A tyrosine on a short helix is the landmark of this site on a quercetin dioxygenase-like cupin family protein. Around it lie a proline-rich loop and strands carrying both leucines and glutamates.

The target sequence is: MKFISSTEMRDIPPLPEQYHAHFTGETALEELHAGATPDDASVLLVRFEPGARNNWHSHTGGQLLFVTDGEGYVQARGEAPVLVRAGDAVACPPDEEHWHGATPEGPGMTHLAVTYGKIVWLDGHEPH

The binder is a nanobody, which starts as: QVQLQESGGGLVQAGGSLRLSCVASGRFLSLVLSVWFRQAPGKERKFVAAIEYEETTYAESVKGRFTISRDNAKNTVHLQMNSLKPEDTAVYYCHSEERVFNADYWGKGTQVTVSS

In silico complex, binder last:
Amino acid sequence: MKFISSTEMRDIPPLPEQYHAHFTGETALEELHAGATPDDASVLLVRFEPGARNNWHSHTGGQLLFVTDGEGYVQARGEAPVLVRAGDAVACPPDEEHWHGATPEGPGMTHLAVTYGKIVWLDGHEPH
Amino acid sequence: QVQLQESGGGLVQAGGSLRLSCVASGRFLSLVLSVWFRQAPGKERKFVAAIEYEETTYAESVKGRFTISRDNAKNTVHLQMNSLKPEDTAVYYCHSEERVFNADYWGKGTQVTVSS
Repeated sequence: MKFISSTEMRDIPPLPEQYHAHFTGETALEELHAGATPDDASVLLVRFEPGARNNWHSHTGGQLLFVTDGEGYVQARGEAPVLVRAGDAVACPPDEEHWHGATPEGPGMTHLAVTYGKIVWLDGHEPH
Repeated sequence: QVQLQESGGGLVQAGGSLRLSCVASGRFLSLVLSVWFRQAPGKERKFVAAIEYEETTYAESVKGRFTISRDNAKNTVHLQMNSLKPEDTAVYYCHSEERVFNADYWGKGTQVTVSS
């Protein structure tokens, strides 16, 4: 078993520079579990600073988000944004196009992401 | 950032065997596609074998002689090379793609030399 303390989870390392094109604002991200098969999840801990977000994307195997701290938005394409905060969960079906990030006016947002398959980034760096 | 390091190359007589390893280290090690390429001097880099999740694919010139495998617990991909021929002489490169950002990585290569 691998133990990760709550102290270590507060010190999430910054998003590597090579991936900055997929995000707006300051983001930190750590992989807690590396998925190795289609049925195995990748588990990430993600911190968005206020107003930070990812670009539109999808996951070929779907994604579950669980908000651990703060508040943000999740929006599926063609739907209204949903306000989420600590304790909320969002289940995204396979191939759903969406984005998520922290509200500009809030304290930021931290969430777990349980993800299957691979990410597909969409054109543009701005939300629709 | 992911780093790929090949090992296991060397000089071997025709008909012999070698086992190449590609060890991945760093952050974001959800590697799903791994590929061996080889490049002979003055030639373009050519596909040898691939493993995507559990599925394997081989170039015709190596089928039946080479086997690709993966040890996910050690973040290592292997290429078992049997019945080696002088035409297998090349630098062998490991290439991998990860699923978190859909990024790809290349190793620096390992030399395999097969003598008559």

Residues are numbered sequentially along each chain, not by an antibody scheme. All structures here are computed, and their consequences for binding are estimates that no experiment has checked.

## Leucine at position 27

What does p.Arg27Leu do in the nanobody's CDR1? It is expected to reduce affinity sharply. Arg27 rests against the target's Pro13 and Pro16, hydrogen-bonds to the backbone of target Pro14 and Leu29, and forms a salt bridge with Glu30. Leucine's side chain cannot make those polar links, which may be why this candidate cannot be placed reliably.

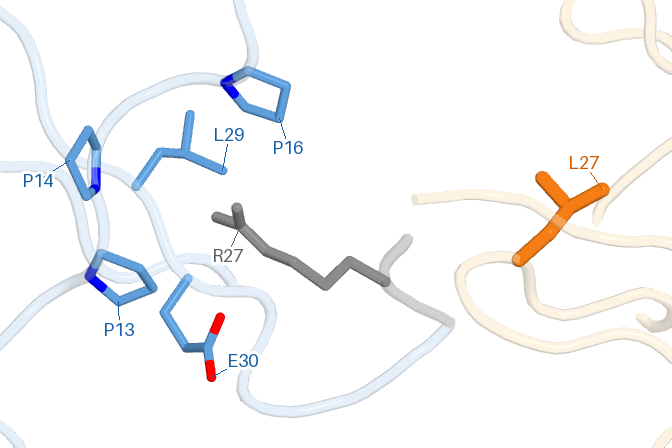
The change p.Arg27Leu is laid onto the earlier pose, with the old side chain gray, the new one orange, and target Pro13, Pro14, Pro16, Leu29 and Glu30 blue. Here and below, any dashes link polar atoms that lie close in one sampled model; some don't hold up in repeat predictions, and the text doesn't count them.

## Two smaller side chains in CDR3

How do p.Arg99Ser and p.Phe101Leu fare together? The pair is expected to enhance affinity, and this candidate becomes the running best.

Arg99 has a broad hydrogen-bond network, whereas serine only grazes target Gly117, Lys118 and Ile119. Leu101 keeps contact with the landmark Tyr19 and a backbone hydrogen bond to target Trp121, but gives up target Leu15, Phe23 and Leu29. Elsewhere, binder Leu29 gains target Leu44, and binder Glu98 settles against Tyr19. Smaller residues may let the loops seat better, though neither change can be credited alone.

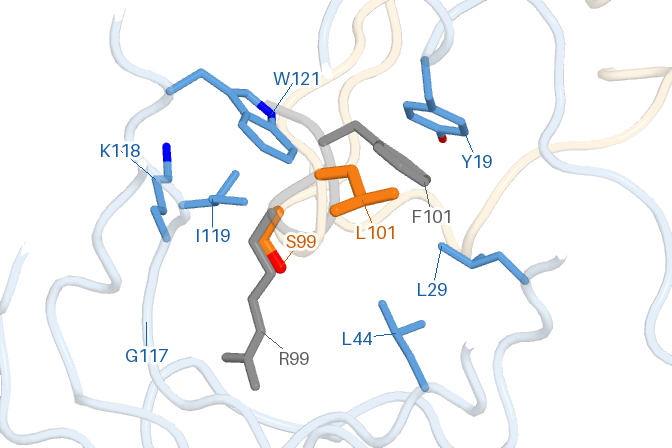
The changes p.Arg99Ser and p.Phe101Leu appear with target Tyr19, Lys118, Ile119 and Trp121.

## Threonine at position 29

Does CDR1 suit the more polar p.Leu29Thr? This change is expected to reduce affinity. The binder's leucine lies against target Tyr19, Leu29, Glu31 and Leu44. Threonine trades that packing for hydrogen bonds to Glu31, apparently too little return for uncovering a largely hydrophobic patch.

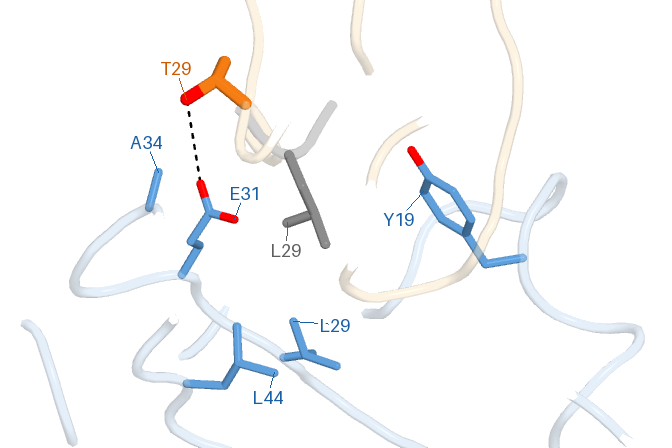
The change p.Leu29Thr is shown with target Tyr19, Leu29, Glu31 and Leu44.

## Asparagine at position 105

What follows from p.Tyr105Asn in CDR3? Reduced affinity is expected. Tyr105 hydrogen-bonds to target Gln18, which the shorter asparagine scarcely reaches. Binder Phe28 gains packing while its neighbor Leu29 loses some, so the cost may extend beyond that bond.

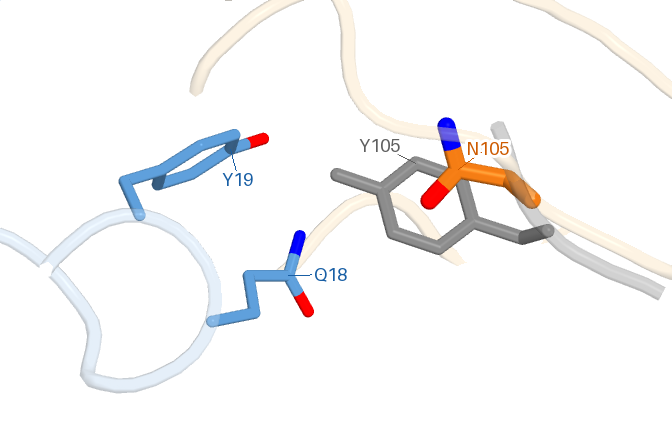
The change p.Tyr105Asn is shown beside target Gln18 and Tyr19.

## Glutamine at position 53

How does CDR2 respond to p.Tyr53Gln? The change is expected to reduce affinity greatly. Tyr53 lies along the target's Ala36, Thr37 and Pro38, while glutamine retains only Ala36. A broad ring probably covers this loop better than a flexible amide can.

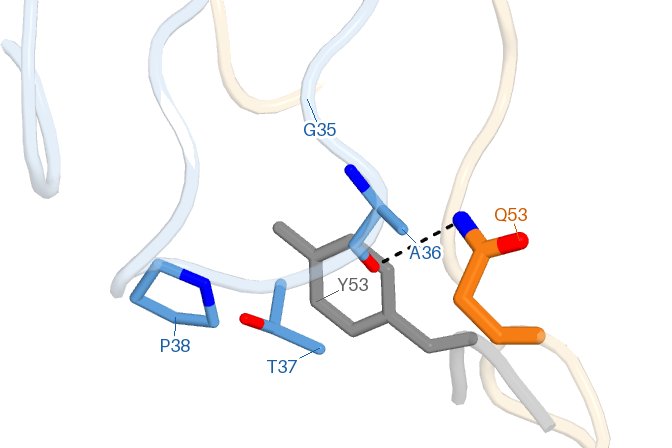
The change p.Tyr53Gln appears with the target loop from Gly35 to Pro38.

## Lysine and proline together

What if p.Arg27Lys is combined with p.Leu101Pro? A large reduction in affinity is expected, and no dependable pose emerges. Lysine keeps the charge but lacks arginine's forked head, well suited to bonding with the target backbone. Proline constrains CDR3 and could disrupt Leu101's backbone bond to target Trp121. Either change, or both, could be responsible.

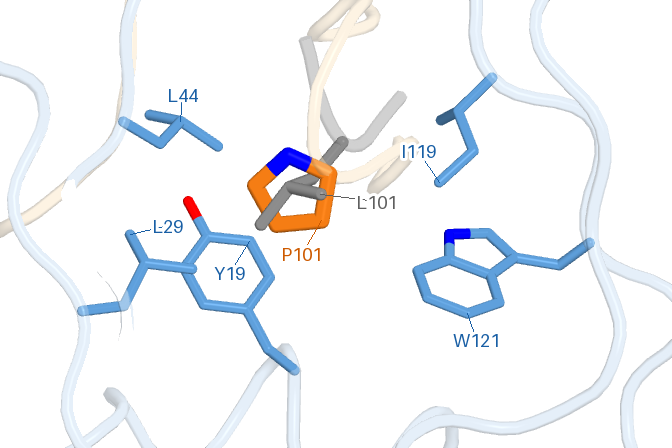
The change p.Leu101Pro is shown with target Tyr19, Leu29, Leu44, Ile119 and Trp121.

## Neighbors in CDR1

How do p.Phe28Leu and p.Leu29Ile work as a pair? They are expected to reduce affinity substantially. Position 28 only brushes target Gln18 either way. Ile29 keeps target Tyr19 and Leu29 but loses Glu31 and Leu44. Branching near the backbone may fit poorly there, although the two changes cannot be separated.

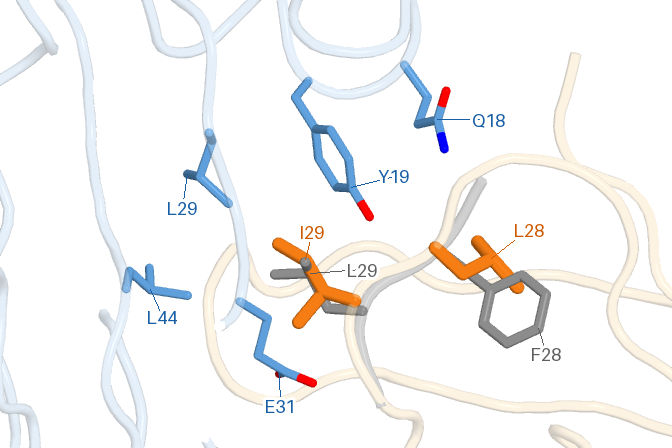
The changes p.Phe28Leu and p.Leu29Ile appear with target Gln18, Tyr19, Leu29, Glu31 and Leu44.

## Phenylalanine at position 27

What does an aromatic ring bring in p.Arg27Phe? It is expected to reduce affinity steeply, and the binder's placement becomes uncertain. A ring could in principle stack on the target's prolines, but it cannot supply arginine's hydrogen bonds to the target backbone.

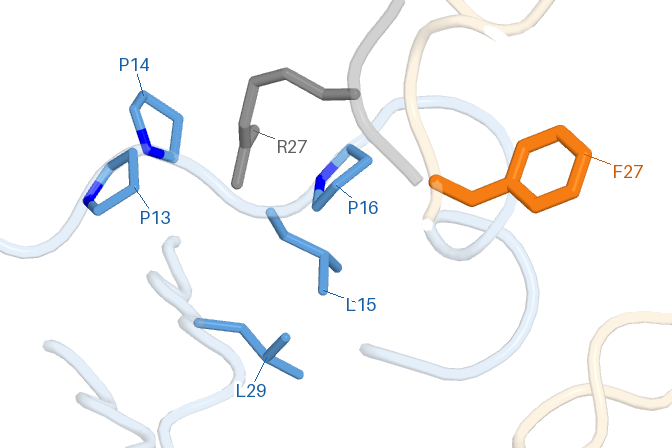
The change p.Arg27Phe is overlaid on the earlier pose, near target Pro13 to Pro16 and Leu29.

## Leucine at position 98

Does CDR3 suit the hydrophobic swap p.Glu98Leu? Much reduced affinity is expected. Glu98 both touches and hydrogen-bonds to target Tyr19, and with leucine the model finds no convincing arrangement. This suggests that Tyr19 needs a polar partner as well as nonpolar cover.

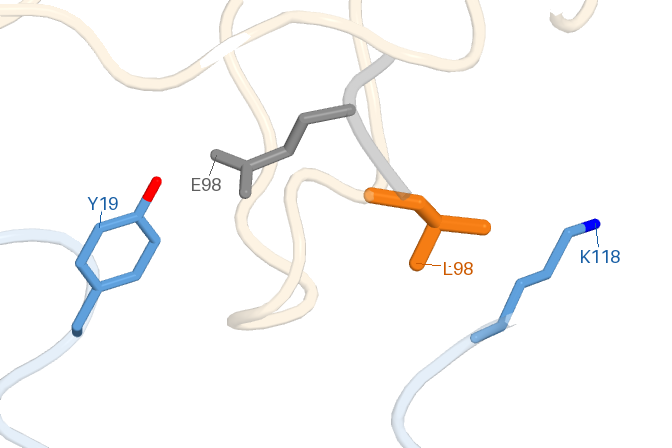
The change p.Glu98Leu is shown with target Tyr19 and Lys118.

## Leucine 27 in a different setting

How does p.Arg27Leu behave with Ser99 and Leu101 in place? Again it is expected to reduce affinity sharply, with no trustworthy pose. In the running best, Arg27 lacks the salt bridge to target Glu30, so its value more likely lies in packing against the prolines and bonding to the target backbone.

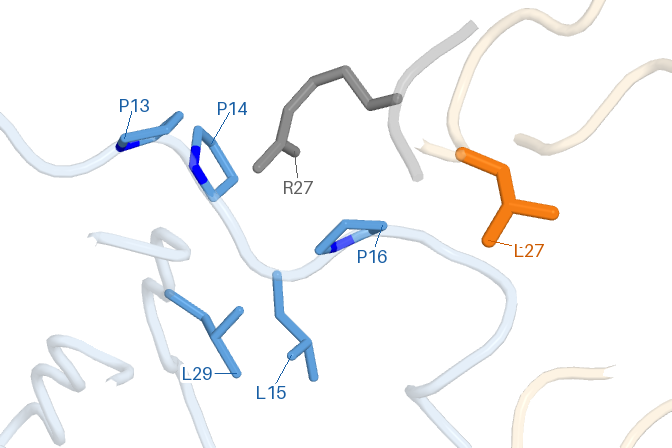
The change p.Arg27Leu is laid onto the running best's pose, near target Pro13 to Pro16 and Leu29.

## Isoleucine at position 28

What about p.Phe28Ile alone? It is expected to enhance affinity and joins the running best. Both side chains merely skim target Gln18, so local contacts do not explain the gain. The effect may be indirect: binder Tyr105 gains a hydrogen bond to target Tyr19, though binder Leu29 loses target Leu44.

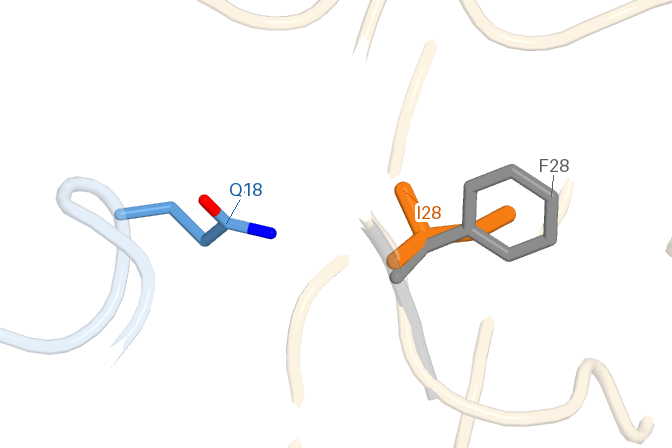
The change p.Phe28Ile appears beside target Gln18.

## Methionine at position 101

Does the longer side chain of p.Leu101Met matter? Affinity is expected to stay about the same, so leucine remains. Methionine reaches target Phe23 and Leu29 as well as Tyr19, but the backbone bond to Trp121 disappears. Binder Glu97 gains a salt bridge to target Lys118, while Tyr105 loses its bond to Tyr19. The gains and losses seem to cancel.

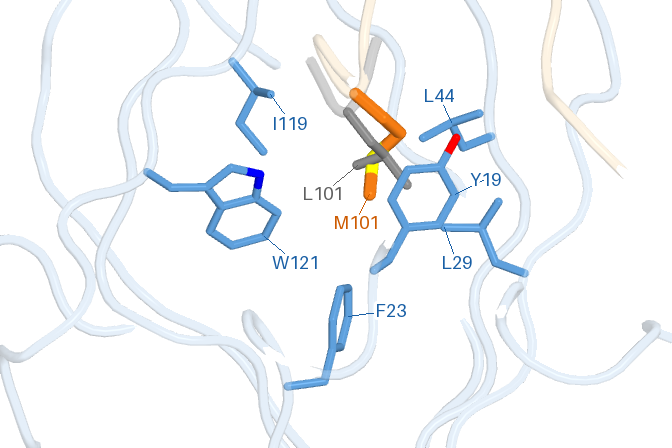
The change p.Leu101Met is shown with target Tyr19, Phe23, Leu29 and Trp121.

## Isoleucine at position 100

What does one extra carbon do in p.Val100Ile? This CDR3 change is expected to enhance affinity and is carried forward. Valine touches only target Leu44, whereas isoleucine also reaches Glu31 and Ser42, probably filling space above the strands. Next door, binder Leu101 gains contact with target Leu29.

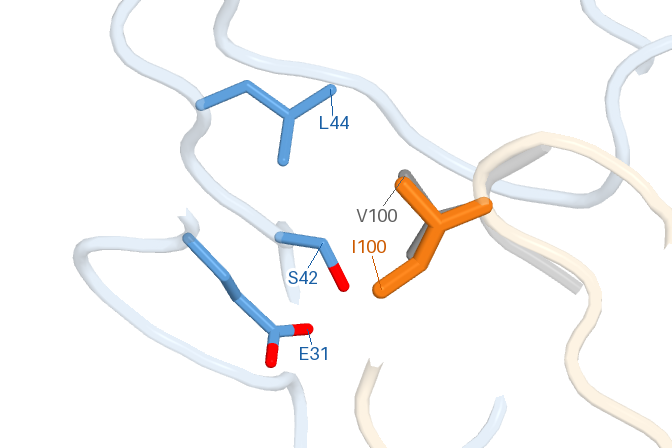
The change p.Val100Ile appears with target Glu31, Ser42 and Leu44.

## Phenylalanine at position 29

How does p.Leu29Phe compare with the running best? It is expected to reduce affinity. The ring keeps leucine's contacts with target Tyr19 and Leu29 and adds Pro16 and Glu31. Those contacts do not account for the decline, though the bulk may be awkward to accommodate.

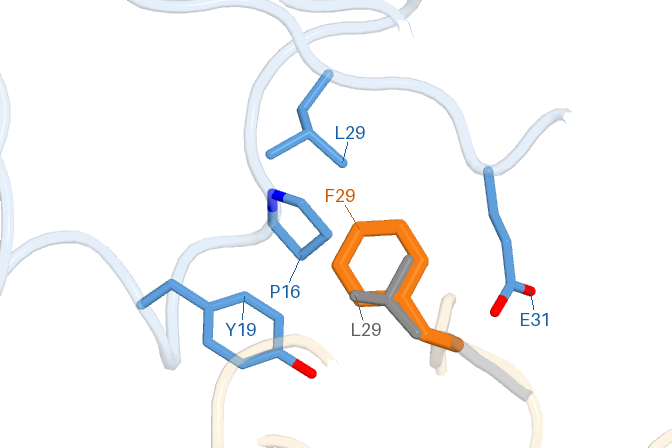
The change p.Leu29Phe is shown with target Pro16, Tyr19, Leu29 and Glu31.

## Glycine at position 101

What happens with p.Leu101Gly? Removing the side chain is expected to reduce affinity greatly. Packing against target Tyr19 and Leu29 vanishes along with the bond to Trp121, and binder Ser99 loses a backbone pairing with target Ile119. Glycine probably leaves a gap and loosens CDR3.

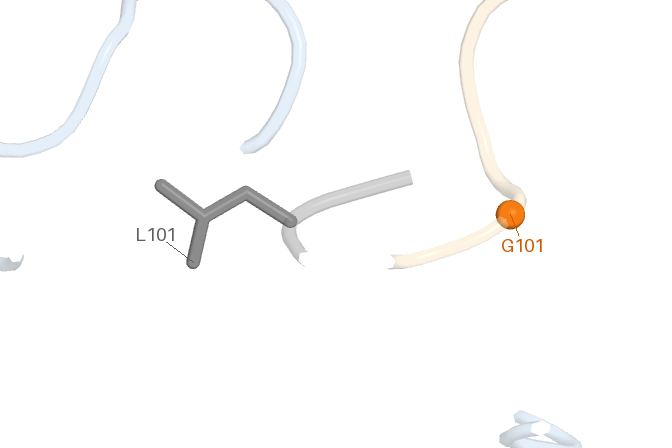
The change p.Leu101Gly is shown with the earlier binder laid onto the new pose.

## Leucine at position 30

How does CDR1 take to p.Ser30Leu? A steep reduction in affinity is expected. Ser30 hydrogen-bonds to target Glu31 through both backbone and side chain, while leucine just leans on Ala34. Binder residues 29, 100 and 101 also lose packing, suggesting that serine helps position both loops.

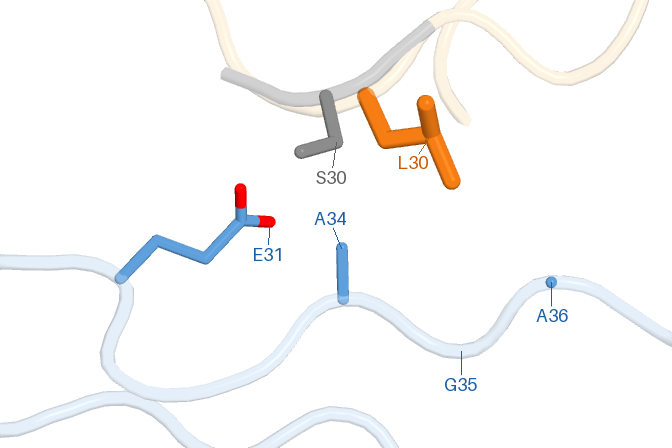
The change p.Ser30Leu appears with target Glu31, Ala34, Gly35 and Ala36.

## Tryptophan at position 29

What does p.Leu29Trp do? It is expected to reduce affinity severely. Like phenylalanine, tryptophan adds target Pro16 and Glu31, but binder Ser99 now loses its hold on target Lys118 and Ile119. The large ring may be displacing CDR3.

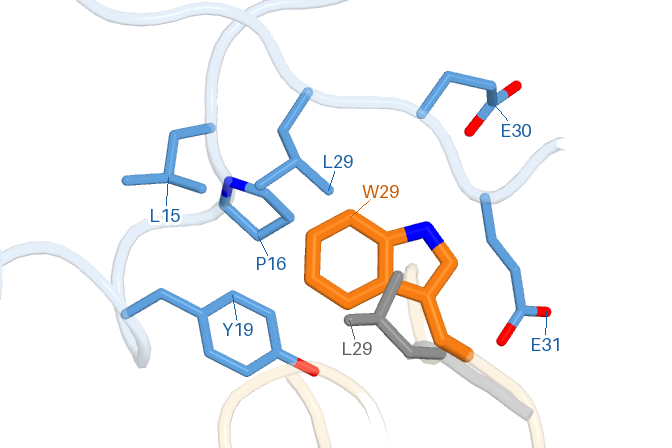
The change p.Leu29Trp is shown with target Pro16, Tyr19, Leu29 and Glu31.

The best design overall carries p.Phe28Ile, p.Arg99Ser, p.Val100Ile and p.Phe101Leu. Together they are expected to enhance affinity greatly over the start, with moderate confidence in the modeled interface.

Its sequence is: QVQLQESGGGLVQAGGSLRLSCVASGRILSLVLSVWFRQAPGKERKFVAAIEYEETTYAESVKGRFTISRDNAKNTVHLQMNSLKPEDTAVYYCHSEESILNADYWGKGTQVTVSS

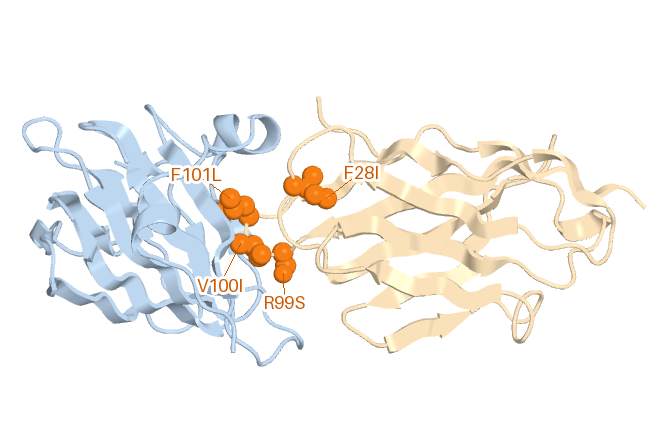
The final complex shows the target in pale blue and the binder in pale orange, with changed side chains as orange spheres.

The predictions favor a binder that surrounds target Tyr19 with both hydrophobic and polar partners. That means leucine at 29 and leucine or methionine at 101 for packing, with Glu98 and Tyr105 for hydrogen bonds. Farther out, they favor Arg27 against the proline-rich loop, Ser30 at target Glu31, Tyr53 along target Ala36 to Pro38, and Ile100 over the strands. Ile28 is preferred for unclear reasons, and Ser99 has support only as part of a pair with Leu101.

They disfavor hydrophobic replacements at 27, 30 and 98, shorter amides in place of Tyr53 or Tyr105, and glycine at 101. At position 29, both threonine and aromatic rings are predicted to weaken binding, even though the rings touch more of the target.